The target is a type II toxin-antitoxin system toxin of the RelE/ParE family from Aeromicrobium sp., and the sequence used may be just one domain of it.

Target sequence: MSDFRLSSAAEDGIVNILRQSHEVFGERVRLAYEALLTTSLHDAARHRDQPDIAIRRPELGDDVYVWHLRRSRDRSPGGAVKQPRHFVVYKIERDTILIGRVLHDSMELSRHFDDTAWE

The starting design is a 75-residue minibinder with three helices: MTKEEKKKLLAKYVDEFLDALDDYEENPEKYSEEEKEFFDFIGDLMGDPNTTLDDVLEKFEEYRPILEKVKKKRQ

Predicted structure:
Amino acid sequence: MSDFRLSSAAEDGIVNILRQSHEVFGERVRLAYEALLTTSLHDAARHRDQPDIAIRRPELGDDVYVWHLRRSRDRSPGGAVKQPRHFVVYKIERDTILIGRVLHDSMELSRHFDDTAWE
Amino acid sequence: MTKEEKKKLLAKYVDEFLDALDDYEENPEKYSEEEKEFFDFIGDLMGDPNTTLDDVLEKFEEYRPILEKVKKKRQ
């Protein structure tokens, strides 16, 4: 049973992040970033059982939360990615964690988040 | 240098860096403050895939003496 579901936008964002990581830093760094991302998605999903970990971003919508990848760094295998620059945007519907986007923390959120993010 | 030659050189530096980083994480007392700053700085670059090939290669070249030191400590 999956801990979370990815929107199409979140899947595309993850693919692009990993492609860029591979292009610049090569396979070993991409694999480390992939593991960190995977850990982060599962950590965000722990919100279902541990609501005290939640960080709300109400400007993005009702019950929208974020999880910065740095919060999962120490729980991820390997340590190549010391200061990751991405965060996960998610919400909970009917006990399901829906991942809407994975964004770079320098991005202006209003430009990169719209109603289709949850699909 | 051609773009392909730069990619090969950077791949070599990244591999050497990652091997040394693994040793640093298991044996942090072996490393000087300068070497720890090197690990942190290069590690920060790896957290941002928007960084360019030329920028990362330039940083490895700038820190090459430190990279060689940490390589020898691992061996």

The site on the target combines a helical stretch, including Q20, V24, F25, R28 and V29, with a loop running from A80 to R85 and the strand residues H86 and H104. All structures and binding outcomes here are computed predictions rather than measurements. Each step makes substitutions in the binder and is compared with the baseline, the best design up to that point.

## Step 1: L18Y, G47Y

L18, in helix 1, rests against target R28 and A80, while G47, in helix 2, forms a backbone-to-backbone hydrogen bond with target R85. Predicted binding after L18Y and G47Y is far weaker. The variant has no reliable placement on the target. Either tyrosine could crowd the interface, but their effects cannot be separated.

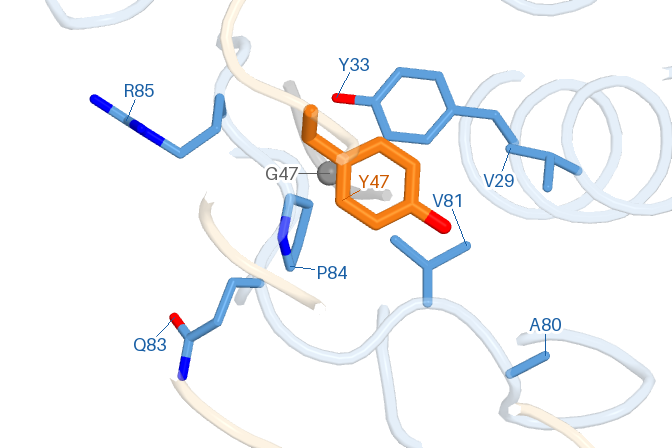
G47Y is shown near target V29, Y33, V81 and R85, with the old side chain gray, the new one orange and target residues blue. Throughout, dashed lines are the polar contacts of just the one model drawn; the discussion ignores those that don't recur across predictions.

## Step 2: L10F, D44E, M46A, P49E

L10 in helix 1 touches target V24. In helix 2, D44 meets target Q83 and M46 covers target F25 and V29, while P49, in the following loop, lies against target Q20, S21 and H86. From what the model says, this set likely diminishes binding severely. No dependable pose emerges. Stripping M46 down to alanine plausibly uncovers a hydrophobic patch, though any of the four substitutions could contribute.

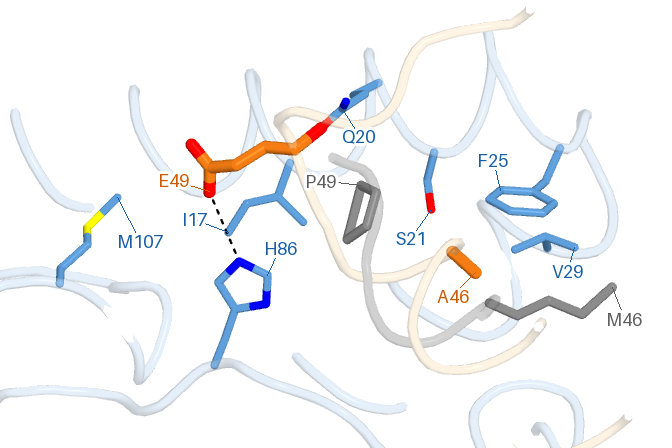
P49E and M46A are shown with target Q20, S21, F25, V29 and H86.

## Step 3: K7L, L21Y, D48E, L53F

K7 in helix 1 and L53 in helix 3 only graze target E23 and V24, respectively. L21 in helix 1 contacts target A80, and loop residue D48 forms a salt bridge with target R85 and a hydrogen bond with target H104. Computed affinity following these substitutions turns out about unchanged, so the baseline stays.

L7 remains peripheral, Y21 leans on target K82, and F53 settles against target V24. E48 keeps the salt bridge and trades the bond to target H104 for a backbone hydrogen bond with target Q20. Elsewhere, binder D22 pairs with target K82 and binder E25 with target R73, but G47 loses its backbone bond. Gains and losses may simply cancel.

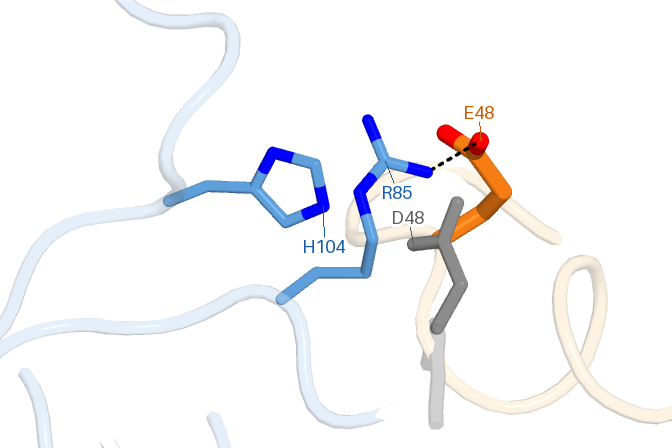
D48E is shown with target R85 and H104.

## Step 4: L21S, G43I, M46W, P49M

L21 touches target A80, and G43 in helix 2 skims target A80, K82 and Q83. M46 lies on target F25 and V29, and P49 on target Q20, S21 and H86. Under these substitutions, predicted affinity for the target goes down sharply. The model cannot place the variant with confidence. Three neighboring positions grow at once, so overpacking is a reasonable but unproven explanation.

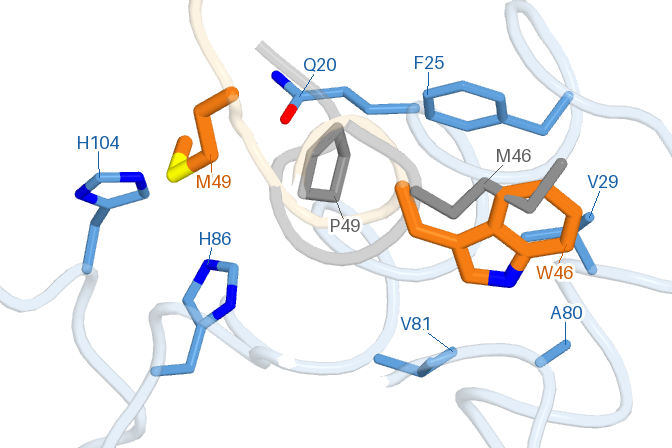
P49M and M46W are overlaid on the earlier design's pose, with target Q20, F25, V29, V81 and H86.

## Step 5: D15R, L21E

Both positions are in helix 1, where D15 makes a salt bridge with target R28 and L21 contacts target A80. The D15R/L21E mutant is expected to bind much less avidly than the baseline. Its position on the target is uncertain. Arginine at 15 would put like charges together, and glutamate at 21 replaces a nonpolar contact with a charge. Either could be responsible.

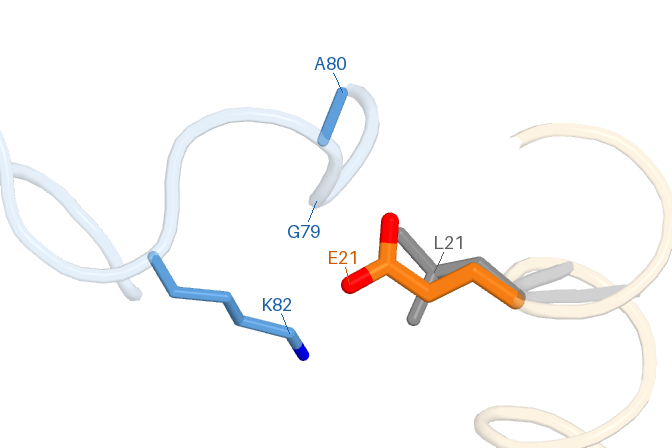
L21E is overlaid on the earlier design's pose, with target G79, A80 and K82.

## Step 6: L18Q

L18 spans target R28 and A80, linking the helical and loop parts of the site. Modelled binding after L18Q is far weaker. This substitution alone leaves no trustworthy pose. Glutamine is close to leucine in size, which suggests that the position needs a nonpolar side chain against the alanine and the arginine's hydrocarbon stem.

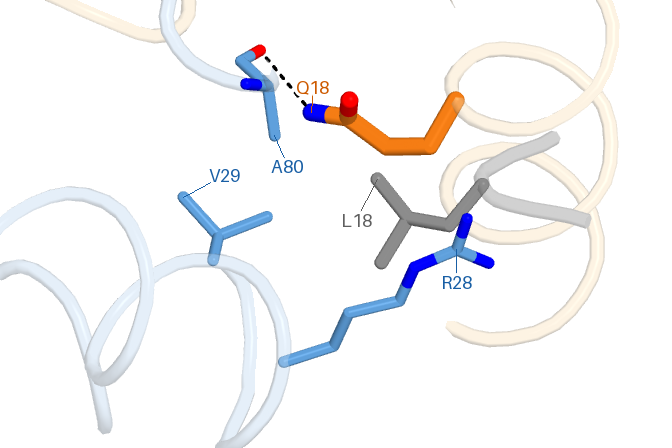
L18Q is shown with target R28, V29 and A80.

## Step 7: G43S

G43 makes only glancing contact with target A80, K82 and Q83. From what the model says, G43S likely enhances binding, and it enters the baseline. The serine now rests against target K82. A small side chain probably fills spare room beside the target loop, and replacing glycine may also steady helix 2.

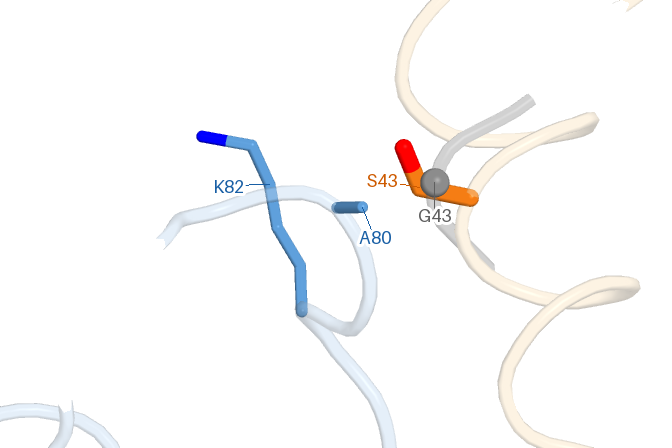
G43S is shown with target A80 and K82.

## Step 8: L18A, P49A

In the new baseline, L18 touches target R28, V29 and A80, and P49 touches target H86 and H104. Predicted affinity following L18A and P49A turns out lower. A18 reaches only target R28, while A49 leaves the histidines for target Q20. Binder S43 also shifts from target K82 to Q83. Reduced nonpolar packing is the likely cost, although its division between the two positions is unknown.

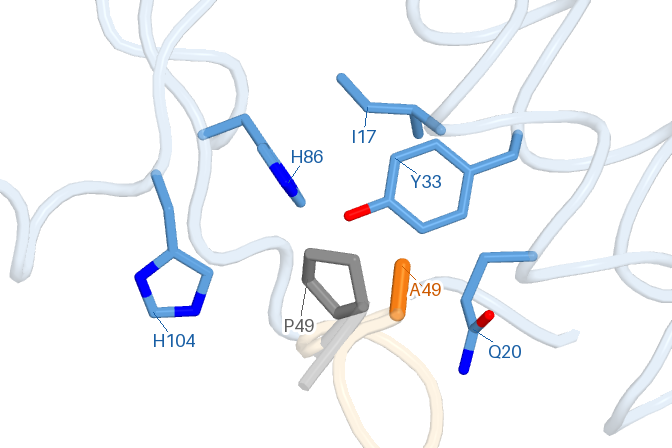
P49A is shown with target Q20, H86 and H104.

## Step 9: E25D, S43G, D44S, G47F

E25 in helix 1 forms a salt bridge with target K82, which S43 also touches. D44 meets target Q83, and G47 bonds to the backbone of target R85. Under these substitutions, modelled affinity goes down.

The shorter D25 loses the salt bridge and just brushes target G79, G43 gives up the serine's packing, and S44 keeps its contact. F47 lies against target S21, V29, Y33 and V81, without the backbone bond. An aromatic ring can apparently fit here, but its contacts do not seem to repay the combined losses.

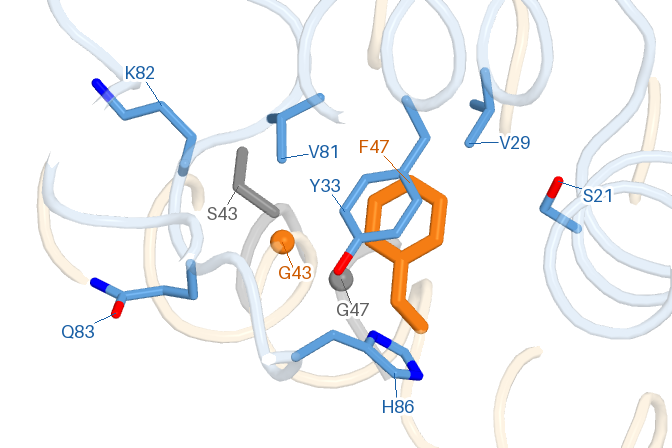
G47F and S43G are shown with target S21, V29, Y33, V81 and K82.

## Step 10: L18Q, D19E, V56K, Q75R

L18 sits against target R28, V29 and A80, and its neighbor D19 pairs with target R28. V56 in helix 3 touches target V24 and F25, while the terminal Q75 has no lasting contact. This mutant is predicted to bind far less avidly than the baseline. No convincing complex forms in the model. L18Q was enough to do this in step 6, so little can be inferred about the others, though lysine at 56 would suit its hydrophobic neighbors poorly.

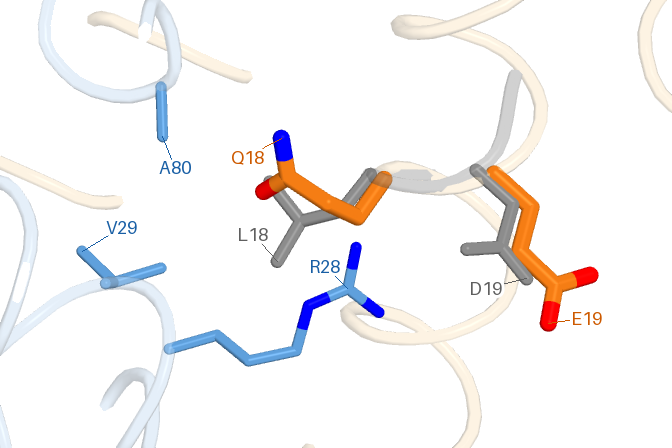
L18Q and D19E are overlaid on the earlier design's pose, with target R28, V29 and A80.

## Step 11: L53A

L53 lightly brushes target E23 and V24. Computed binding after L53A is weaker. A53 still grazes target V24, but binder V56 loses its contact with that residue and G47 loses its backbone bond to target R85. The leucine may support the surrounding interface more than its light contacts suggest, consistent with the bulky phenylalanine being tolerated in step 3.

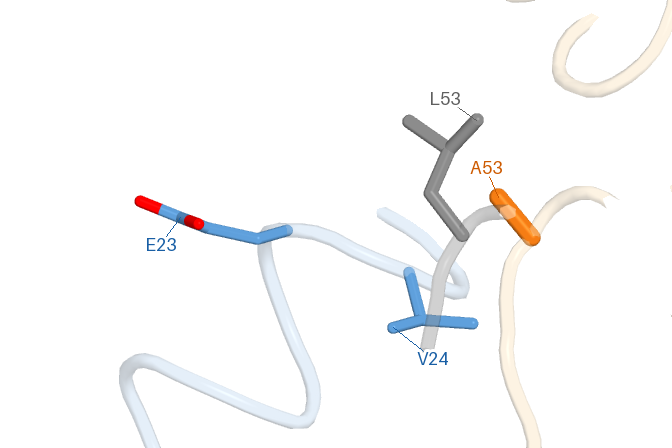
L53A is shown with target E23 and V24.

## Step 12: D40E, M46I

D40 in helix 2 has no persistent target contact, while M46 covers target F25 and V29. From what the model says, the pair likely enhances binding, and both substitutions are carried forward.

E40 still makes no regular contact. I46 keeps the methionine's partners, adds target V81 and gains a backbone hydrogen bond with target Y33, although binder S43 and D44 lose their packing. A compact, branched side chain may fit this hydrophobic patch better, but M46I is not tested alone.

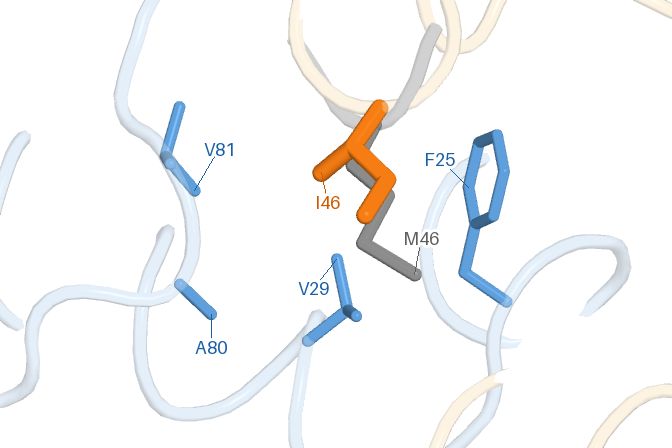
M46I is shown with target F25, V29, A80 and V81.

## Step 13: L10A, I46V

L10 touches target V24, and I46 contacts target F25, V29, Y33 and V81. Predicted affinity following L10A and I46V turns out essentially unchanged, and neither is kept from this step. A10 hardly reaches target V24, while V46 preserves the isoleucine's contacts, suggesting that either branched residue serves. Binder D15 gains a backbone hydrogen bond with target R28 and S43 returns to target K82, while binder G47 and D48 lose hydrogen bonds.

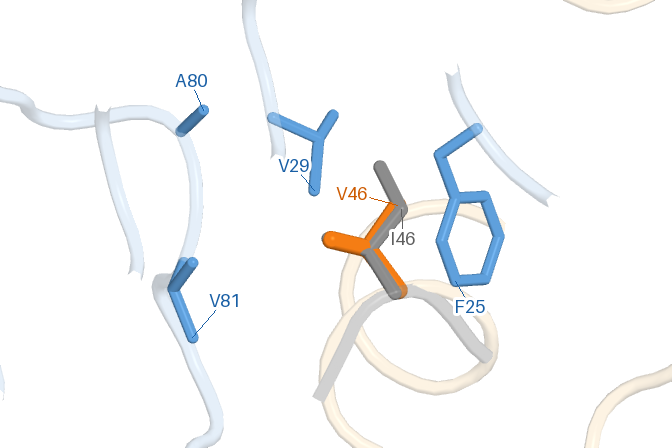
I46V is shown with target F25, V29, A80 and V81.

## Step 14: T51Y

T51, in the loop before helix 3, lies at the edge of target V24 and F25. Under T51Y, computed affinity goes down steeply. The tyrosine merely skims target V24. Binder G47 loses its bond to target R85, and P49 comes away from target Q20 and S21. The ring is probably too large and displaces the binder loop.

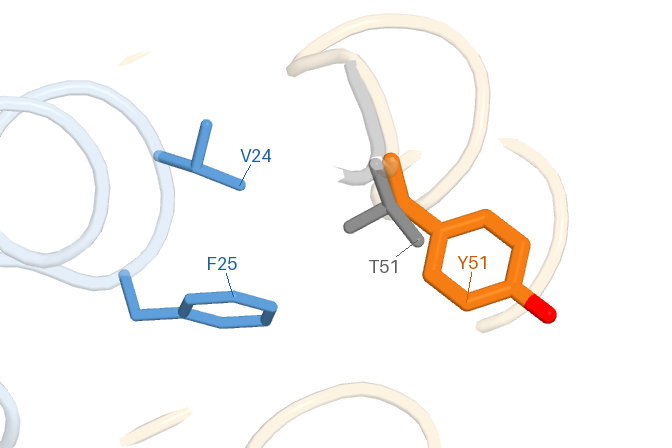
T51Y is shown with target V24 and F25.

## Step 15: L10A, E26K, T51V, V70A

L10 contacts target V24, and T51 grazes target V24 and F25. E26 in helix 1 and V70 in helix 3 make no consistent target contact. This mutant is expected to bind more avidly than the baseline, and all four substitutions are adopted.

V51 presses against target F25 and makes a backbone hydrogen bond with target Q20. A10 scarcely meets the target, and K26 and A70 remain out of contact. Much of the rearrangement elsewhere repeats step 13, where L10A came with no net gain. T51V is therefore the likeliest contributor, though it is not isolated: valine keeps threonine's shape while offering the phenylalanine a methyl group in place of a hydroxyl.

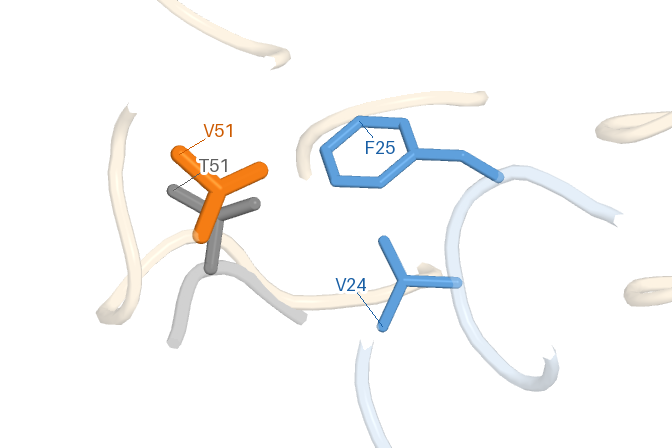
T51V is shown with target V24 and F25.

## Step 16: P49H

P49 now lies against target R85, H86 and H104. Modelled binding after P49H is weaker. H49 bonds to the backbone of target I17, makes a backbone hydrogen bond with target Q20, and also touches target S21, Y33 and H86. Meanwhile, binder D15 and L21 lose packing, and I46 loses its bond to target Y33. The new contacts alone do not explain the decline, and proline's rigidity may be what holds the loop in shape.

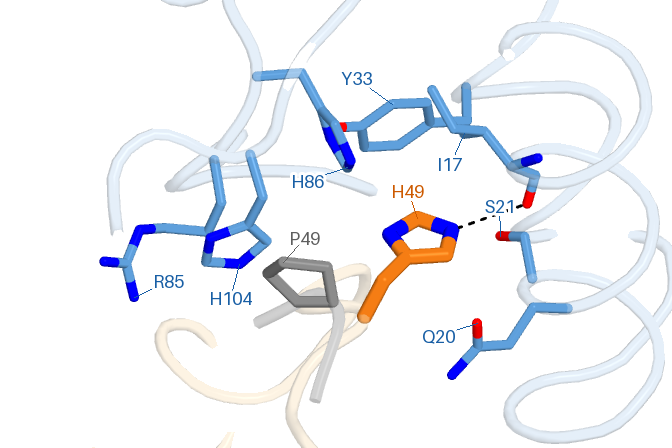
P49H is shown with target I17, Q20, S21, Y33 and H86.

## Step 17: D19W, D48M

D19 forms a salt bridge with target R28, and D48 forms one with target R85. From what the model says, D19W and D48M together likely diminish binding greatly. W19 finds no stable partner, and M48 only brushes target Y33, R85 and H104. Binder D15 also loses its packing and backbone bond with target R28. Removing acidic partners from both arginines is the probable cause, though the share of each is unknown.

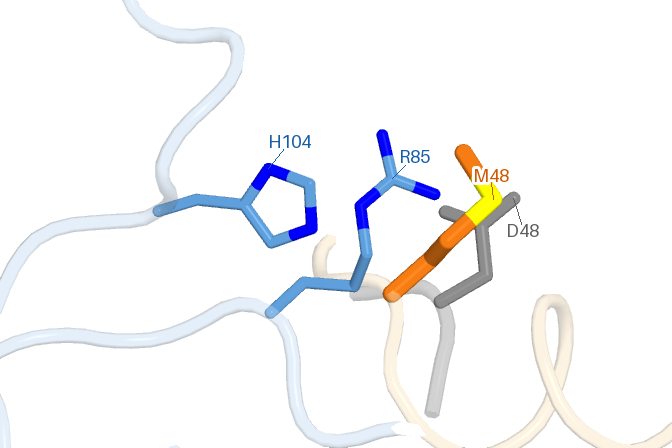
D48M is shown with target R85 and H104.

## The final design

The best design overall comes from step 15. It carries L10A, E26K, D40E, G43S, M46I, T51V and V70A, has a confidently modelled interface, and is predicted to bind far better than the start.

Final sequence: MTKEEKKKLAAKYVDEFLDALDDYEKNPEKYSEEEKEFFEFISDLIGDPNVTLDDVLEKFEEYRPILEKAKKKRQ

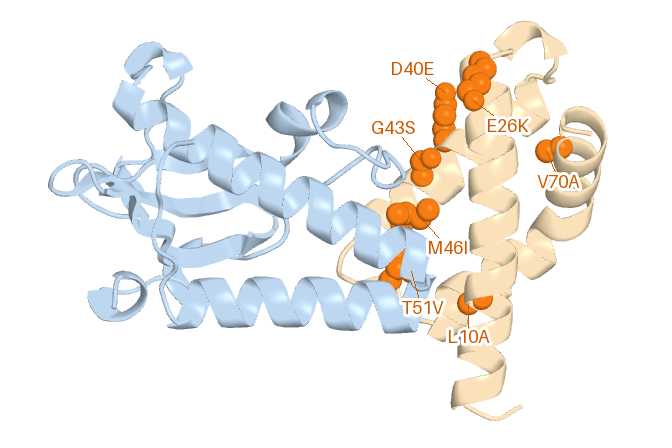
The final complex is shown with the target pale blue, the binder pale orange, and side chains that differ from the start as orange spheres.

## What the target wants

The predictions favor a closely fitted hydrophobic center on the binder: leucine at 18 against target R28 and A80, isoleucine or valine at 46 against target F25, V29 and V81, and valines at 51 and 56 against target F25. A large nonpolar residue at 53 seems to support this surface near target V24, whereas position 10 can be small.

Around that center, they favor acidic binder residues facing the target's positive charges, with D15 and D19 at target R28, E25 at target K82, and aspartate or glutamate at 48 beside target R85. That evidence comes from combined substitutions. Serine at 43 and proline at 49 are preferred in steps that test those positions alone.

The clearest things to avoid, according to the predictions, are a polar side chain at 18, a bulky ring at 51, trimming 53 to alanine and replacing the proline at 49. Removing the acids that face the arginines, or enlarging several residues around helix 2 at once, also appears unfavorable.